# Shaping a minibinder against a polyhydroxyalkanoic acid system protein

The target was a putative polyhydroxyalkanoic acid system protein from bacteria, possibly a single domain of it. Its site combined aromatic and aliphatic side chains on helices with a more polar stretch of strand and loop.

Target sequence: MSHIAIHRTHSLPLDQARQAAETLAAQLATRYELSYHWQDDALHFERSGVSGCIELEPGAVRVNVRLGFLLVWQKTWLEQEIHRQMDEVFQQADAV

Starting 85-residue minibinder: SPLSEEEYRRELRVRRRLKERYLAIFRRLLERGYISEEAFGSVKLVFIIAEPGSLRERVLKYEFAFRALREYLREVRRAARERAQ

Structure prediction before any mutation:
């Protein structure tokens, strides 16, 4: 079982962070054929072979993904893609 | 020497055809009960992860996908042989 864990700070207020999180979830869902739903301040997503969540914290976002054993080699590419999409939807804390 | 863009496109087409052969094999294994729906979902996901990127990156990602699936296929076939005995 492989695991991706990402923790990223941002300067967005909570309502904008929720919007960004849903945009991220929707983009991942389209690309990887996932379904997702909100539970409190977290988006849970899944399909056969992968599951995870996007959790909102004050000034931060946390992404956790569980991958089946077949995806050991692919973990790095999936993680890099998640980072790229997070950069697009969450503004960097030091961005001007 | 580095491949041209057209050579990478050909290499990618070959690998996408090979993908279809692997999917057919694993679908049969699913239908015969040798792998679960969850496992077949992971096989499909391996290839979904390979699609984004430059031609060179995609060819590389397909290479690693095939390595993972060849190893898994060997394991599944061994387990199936043991069940038949």
């Amino acid at each position: 079982m492989s695991h991706i864990a990402i923790h990223r700070t941002h300067s967005l207020p909570l309502d904008q962070a929720r919007q960004a999180a849903e945009t991220l979830a929707a983009q991942l869902a389209t690309r990887y054929e996932l379904s997702y739903h909100w539970q409190d301040d977290a988006l849970h997503f899944e399909r056969s072979g992968v599951s995870g969540c996007i959790e909102l914290e004050p000034g931060a976002v946390r992404v956790n993904v569980r991958l089946g054993f077949l995806l050991v080699w692919q973990k790095t590419w999936l993680e890099q893609e998640i980072h790229r999409q997070m950069d697009e939807v969450f503004q960097q804390a030091d961005a001007v | 020497s580095p491949l041209s863009e057209e050579e990478y496109r050909r290499e990618l087409r070959v690998r996408r055809r090979l993908k279809e052969r692997y999917l057919a094999i694993f679908r049969r294994l699913l239908e015969r009960g040798y792998i679960s729906e969850e496992a077949f979902g992971s096989v499909k996901l391996v290839f979904i992860i390979a699609e984004p990127g430059s031609l060179r990156e995609r060819v590389l990602k397909y290479e690693f996908a095939f390595r993972a699936l060849r190893e898994y296929l060997r394991e599944v076939r061994r387990a199936a042989r043991e069940r038949a005995q």

The binder's second helix lay across target Y32, the R47 to V50 segment, L70, L71 and Q74, while its third helix faced target L70, W73 and W77. All structures and binding effects described here were computed, not measured. Each round mutated the current lead, meaning the best design so far, and was judged against it.

## Round 1: A68S

Binder A68, on the third helix, only grazed target L70 and W73. The mutation under evaluation was A68S, and the result was predicted to be a far looser binder than the starting design.

The variant could not be placed reliably on the target and was dropped. A hydroxyl may have been costly to bury in these particular surroundings, but there were no contacts to confirm this.

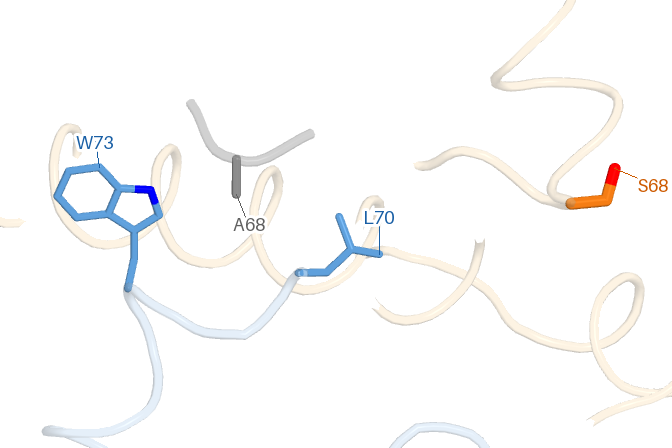
A68S laid onto the earlier design's pose, with the old side chain in gray, the new one in orange and target L70 and W73 in blue. These views use one predicted model apiece and draw its polar contacts as dashes; the text counts only contacts that most of the models share.

## Round 2: A68F

The same alanine, at the edge of target L70 and W73, next became phenylalanine. With A68F, the modelled hold on the target loosened, and the starting design remained the current lead.

The ring rested against both target residues, but binder V46 lost target L70 and L71, and binder E38 lost its hydrogen bond to the target G49 backbone. The added bulk probably disturbed the seating of the second helix.

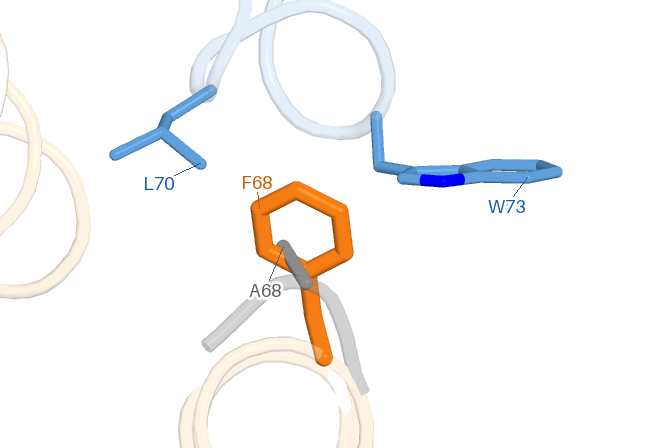
A68F beside target L70 and W73.

## Round 3: S42L

Binder S42, on the second helix, lay against target L70. In summary, S42L was a neutral change in predicted binding, and it was not kept.

Leucine reached target G49 and F69 as well as L70. However, binder L45 lost target V50 and binder V46 lost target L71, so gains and losses may have cancelled.

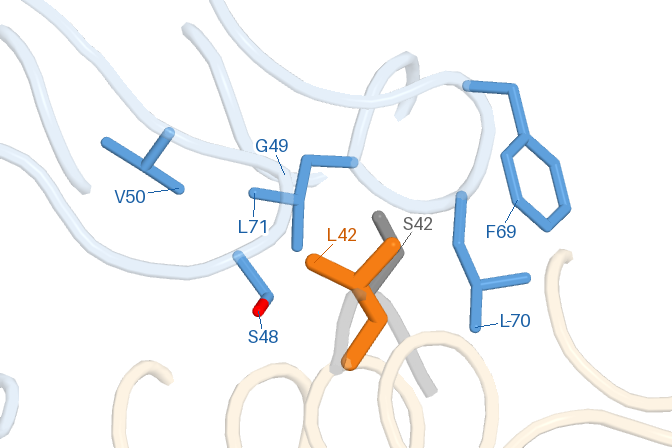
S42L with target S48 to V50 and F69 to L71.

## Round 4: F64N

Binder F64, on the third helix, leaned on target W73 and W77. Applied to this binder, F64N was predicted to benefit binding, and the variant became the current lead.

Asparagine stayed against target W73 and hydrogen-bonded to its backbone. Binder L60 now met target W77, binder R67 met target W73, and the binder K61 backbone bonded to target Q74. A small amide probably let the helix settle more closely than the ring had allowed, even on so aromatic a surface.

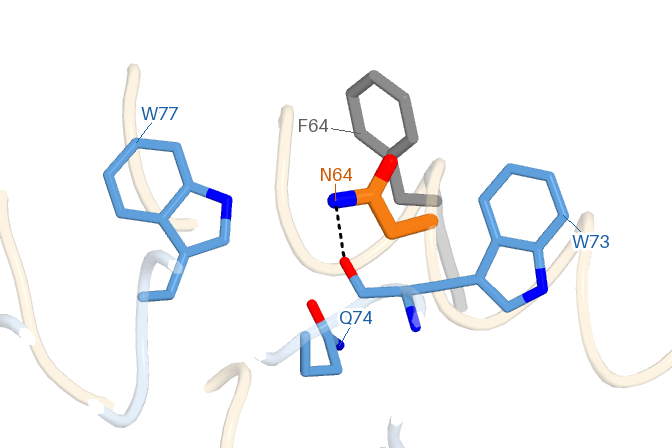
F64N with target W73, Q74 and W77.

## Round 5: V46S

Binder V46, on the second helix, touched target L71 and Q74, and its backbone hydrogen-bonded to Q74. The computed reading of V46S was probably no real difference in affinity, so valine stayed.

Serine kept the backbone bond and traded the nonpolar contacts for a side-chain hydrogen bond to target Q74. The exchange appeared to be roughly even.

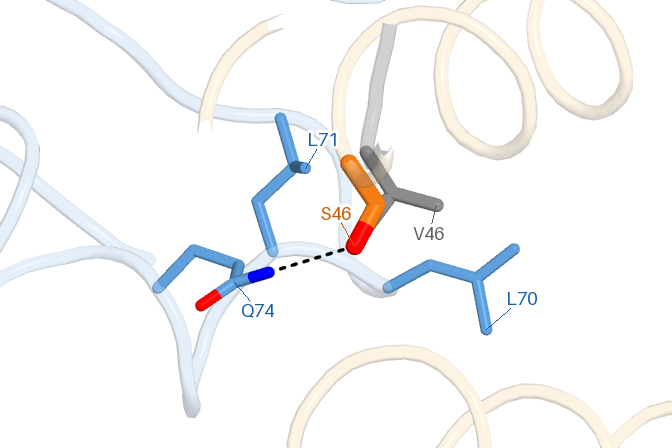
V46S near target L70, L71 and Q74.

## Round 6: V46A/E57H/R67E

Binder V46 adjoined target L71 and Q74, while on the third helix E57 touched target W77 and R67 touched target W73. Following V46A/E57H/R67E, the binder was expected to bind far less tightly, and the set was discarded.

Alanine retained only the backbone bond to target Q74, whereas H57 and E67 still met their tryptophans. Binder N64 lost its bond to the target W73 backbone, and binder K44 came near the similarly charged target R47. These shifts plausibly added up, but no single mutation could be blamed.

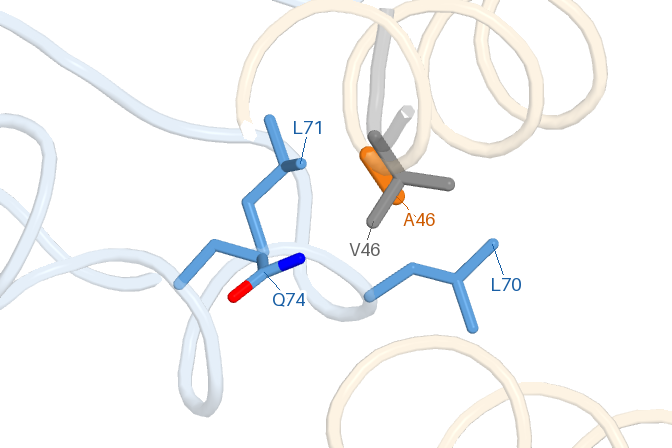
V46A with target L70, L71 and Q74.

## Round 7: E38D/S42A/Y72F

On the binder's second helix, E38 touched target S48 and S42 touched target L70. On the third, Y72 covered target F69 and L70. Evaluation of E38D/S42A/Y72F gave a tighter predicted binder, which became the current lead.

D38 and F72 kept their predecessors' partners, while A42 lightly brushed target R47 to G49, L70 and L71. Binder V46 shifted its packing from target Q74 to L70. Removing hydroxyls beside a nonpolar patch may have made it easier to shed water, although the mutations' individual shares were unresolved.

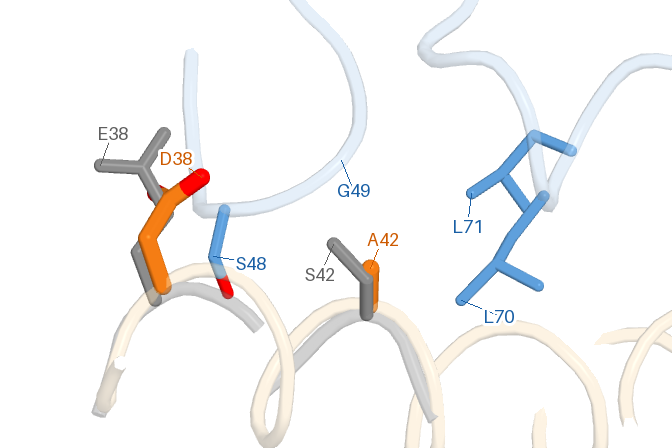
S42A and E38D with target S48, G49, L70 and L71.

## Round 8: I49Y

Binder I49, on the second helix, sat against target Y32 and Q74. With I49Y, the computed hold on the target loosened sharply, and isoleucine was retained.

Tyrosine additionally reached target L71 and L78, but binder L45 lost target Y32 and the binder V46 backbone lost its bond to target Q74. The large, polar-tipped ring probably fitted only at its neighbors' expense.

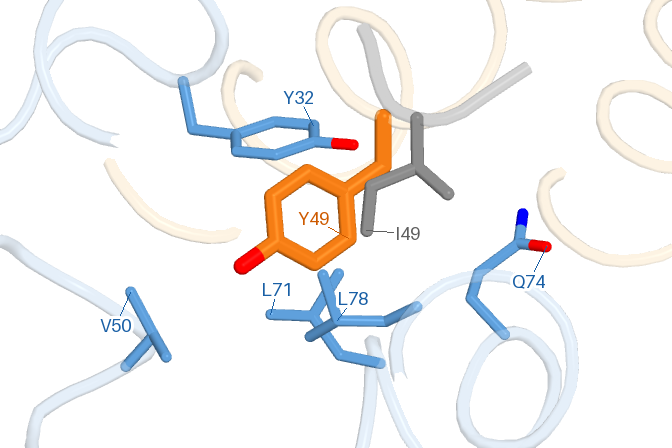
I49Y among target Y32, V50, L71, Q74 and L78.

## Round 9: L45T

Binder L45, on the second helix, nestled among target Y32, R47, V50 and L71. In summary, L45T was a predicted improvement, and it was carried into the current lead.

Threonine stayed against target R47 and L71 and hydrogen-bonded to R47 and the S48 backbone. Binder D38 also bonded to target S48, although binder G41 and V46 lost backbone bonds to the target. With both a hydroxyl and a methyl group, threonine seemed suited to this boundary between polar and nonpolar surfaces.

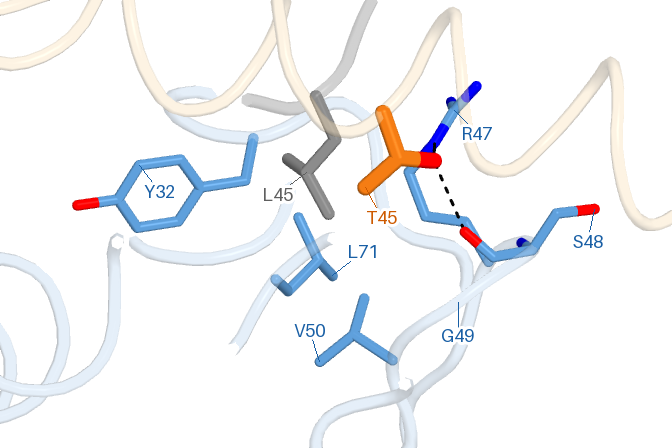
L45T with target Y32, R47 to V50 and L71.

## Round 10: K61I

Binder K61, on the third helix, lay along target Q74 and W77, bonded to Q74 through its backbone and sat near the positive target R31. Applied here, K61I was predicted to be strongly detrimental to binding and was rejected.

Isoleucine removed the like-charge pairing and kept the other contacts, yet binder I49 lost target Q74 and binder L60 lost target W77. A branched side chain may have fitted less well than flexible lysine, though the contacts hardly explained so large a loss.

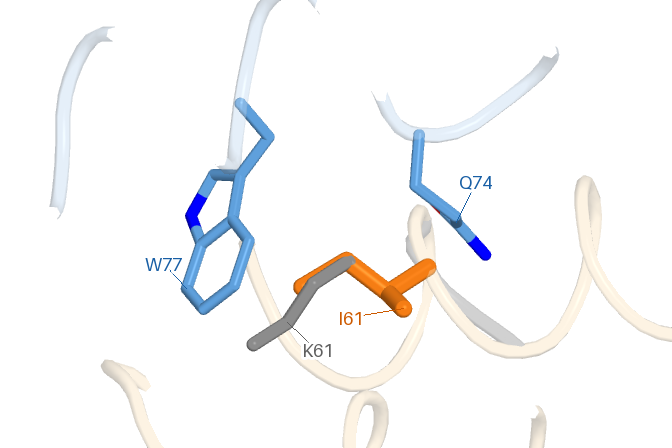
K61I beside target Q74 and W77.

## Round 11: A39S/V46L/L69E

On the binder's second helix, A39 skimmed target L70 and V46 touched target L71. On the third, L69 rested on target L70. The computed reading of A39S/V46L/L69E was a large loss in affinity, so the current lead stood.

No dependable model of the complex emerged. Placing a carboxylate against the nonpolar target L70 was a plausible cause, but either accompanying mutation could have contributed.

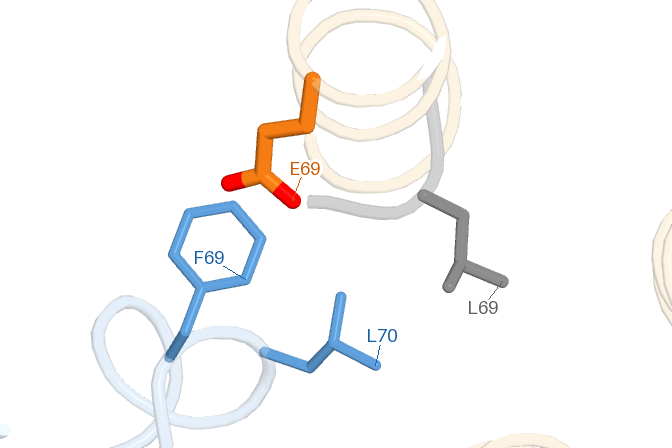
L69E laid onto the earlier design's pose, with target F69 and L70.

## Round 12: E57W

Binder E57, on the third helix, contacted target W77. Following E57W, the binder was expected to bind less tightly, and glutamate stayed.

The new tryptophan also met target W77 but found no further partner, while binder L60 lost its contact there. The indole may simply have crowded out its neighbor.

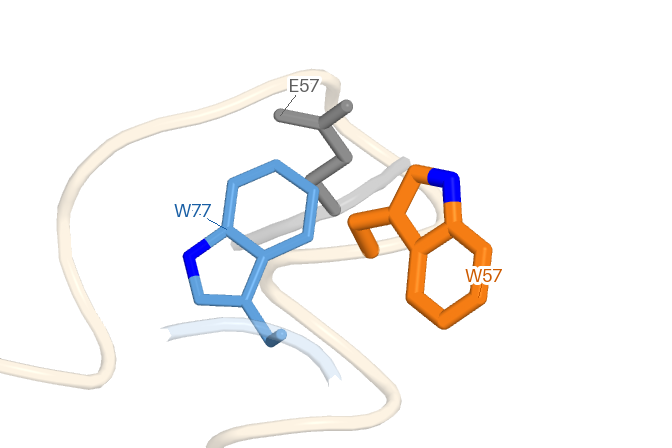
E57W next to target W77.

## Round 13: D38Y

Binder D38 hydrogen-bonded to S48 in the target loop. When D38Y was evaluated, the result was predicted to bind about as tightly as the current lead, which was retained.

Tyrosine lay over target S48 and G49 and bonded to the G49 backbone. The loop apparently accepted either arrangement about equally well.

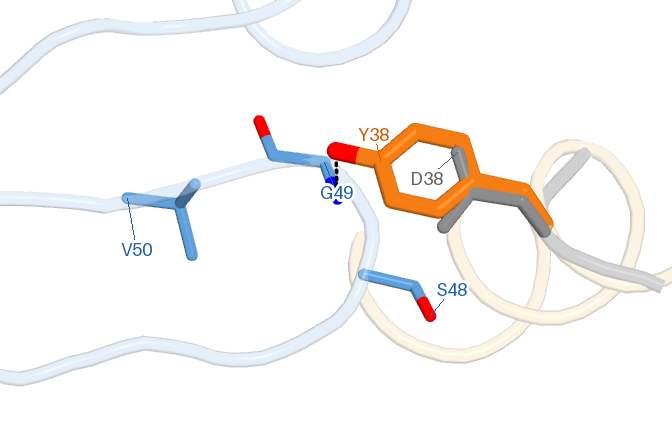
D38Y with target S48, G49 and V50.

## Round 14: T45Y

Binder T45 touched target R47 and L71 and hydrogen-bonded to R47 and the S48 backbone. With T45Y, the modelled hold on the target loosened, so threonine was kept.

Tyrosine contacted target Y32, R47, V50 and L71, as leucine had, and bonded to the Y32 backbone. Both larger residues lacked threonine's bonds to target R47 and S48, suggesting that these mattered more than broad coverage.

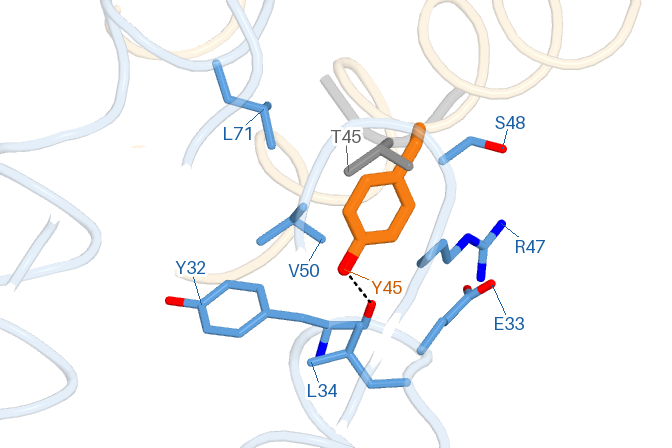
T45Y among target Y32 to L34, R47, S48, V50 and L71.

## Round 15: A68S

Binder A68 now rested against target L70. In summary, A68S was a neutral change in predicted binding this time, and it was not adopted.

Serine kept that contact and hydrogen-bonded to the target L70 backbone, while binder K61 lost its packing against target Q74. The contrast with round 1 suggested that the intervening mutations had given the hydroxyl access to a partner, or had made the interface more tolerant.

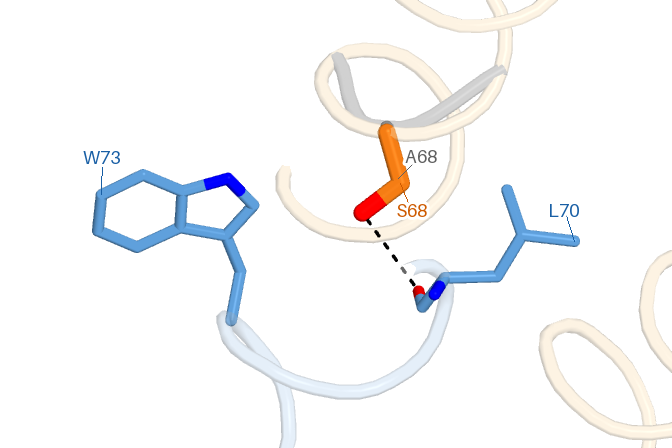
A68S beside target L70 and W73.

## Round 16: R67F

Binder R67, on the third helix, lay against target W73. The computed reading of R67F was probably no real difference in affinity, and arginine remained.

Phenylalanine met the same tryptophan, and binder A68 regained contact with it. An aromatic ring apparently offered little beyond what the long arginine side chain already supplied.

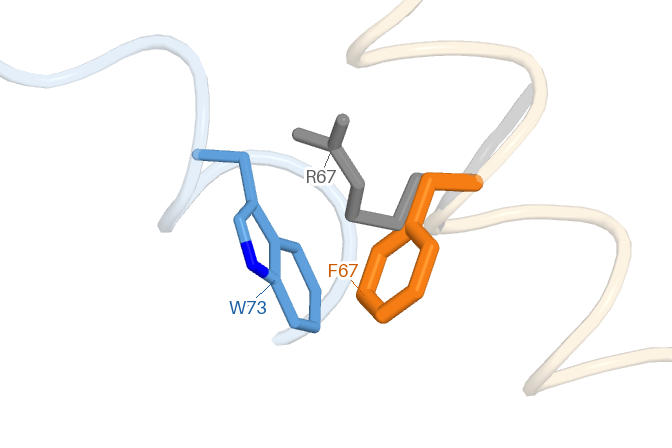
R67F next to target W73.

## Round 17: R67E

Binder R67, still against target W73, next had its charge reversed. Following R67E, the binder was expected to bind about as tightly as the current lead, which stayed unchanged.

Glutamate also touched target W73, amid scattered gains and losses elsewhere. Charge seemed unimportant here, making R67E alone an unlikely explanation for round 6, although that round began from a different design.

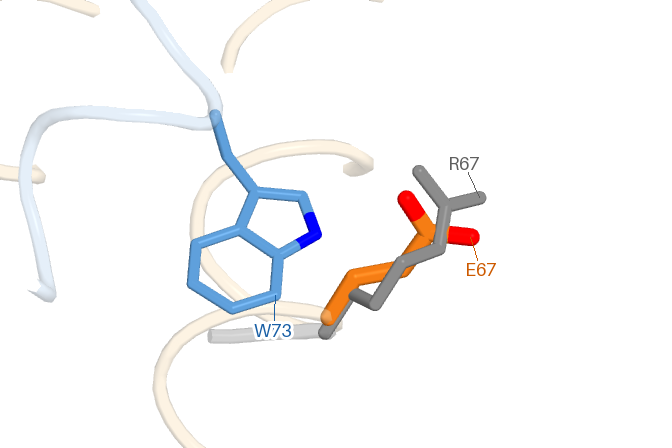
R67E next to target W73.

## The resulting design and what the target favors

The best design was the one reached in round 9, carrying E38D/S42A/L45T/F64N/Y72F. It was predicted to bind far better than the starting design, and its interface was modelled with confidence.

Final sequence: SPLSEEEYRRELRVRRRLKERYLAIFRRLLERGYISEDAFGAVKTVFIIAEPGSLRERVLKYENAFRALREFLREVRRAARERAQ

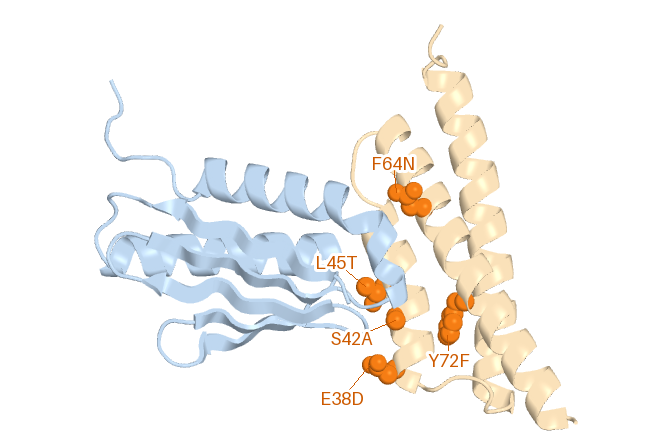
The whole final complex, with the target in pale blue, the binder in pale orange and side chains that differ from the start as orange spheres.

On the binder's second helix, the predictions favored threonine at position 45, bonding to target R47 and S48, and isoleucine at 49, against target Y32, L71 and Q74. On the third, they favored asparagine at 64 for the target W73 backbone and lysine at 61 along target Q74 and W77. Binder A68, L69 and F72 gave nonpolar cover to the target F69 and L70 patch, although F72 was supported only jointly with D38 and A42. Binder positions 38, 42, 46 and 67 tolerated the single substitutions tried.

The predictions argued against bulky aromatics at binder positions 45, 49, 57 and 68, against isoleucine at 61 and, less certainly, against a charge at 69. Overall, they favored compact side chains that supplied well-placed hydrogen bonds and left their neighbors room to reach the target.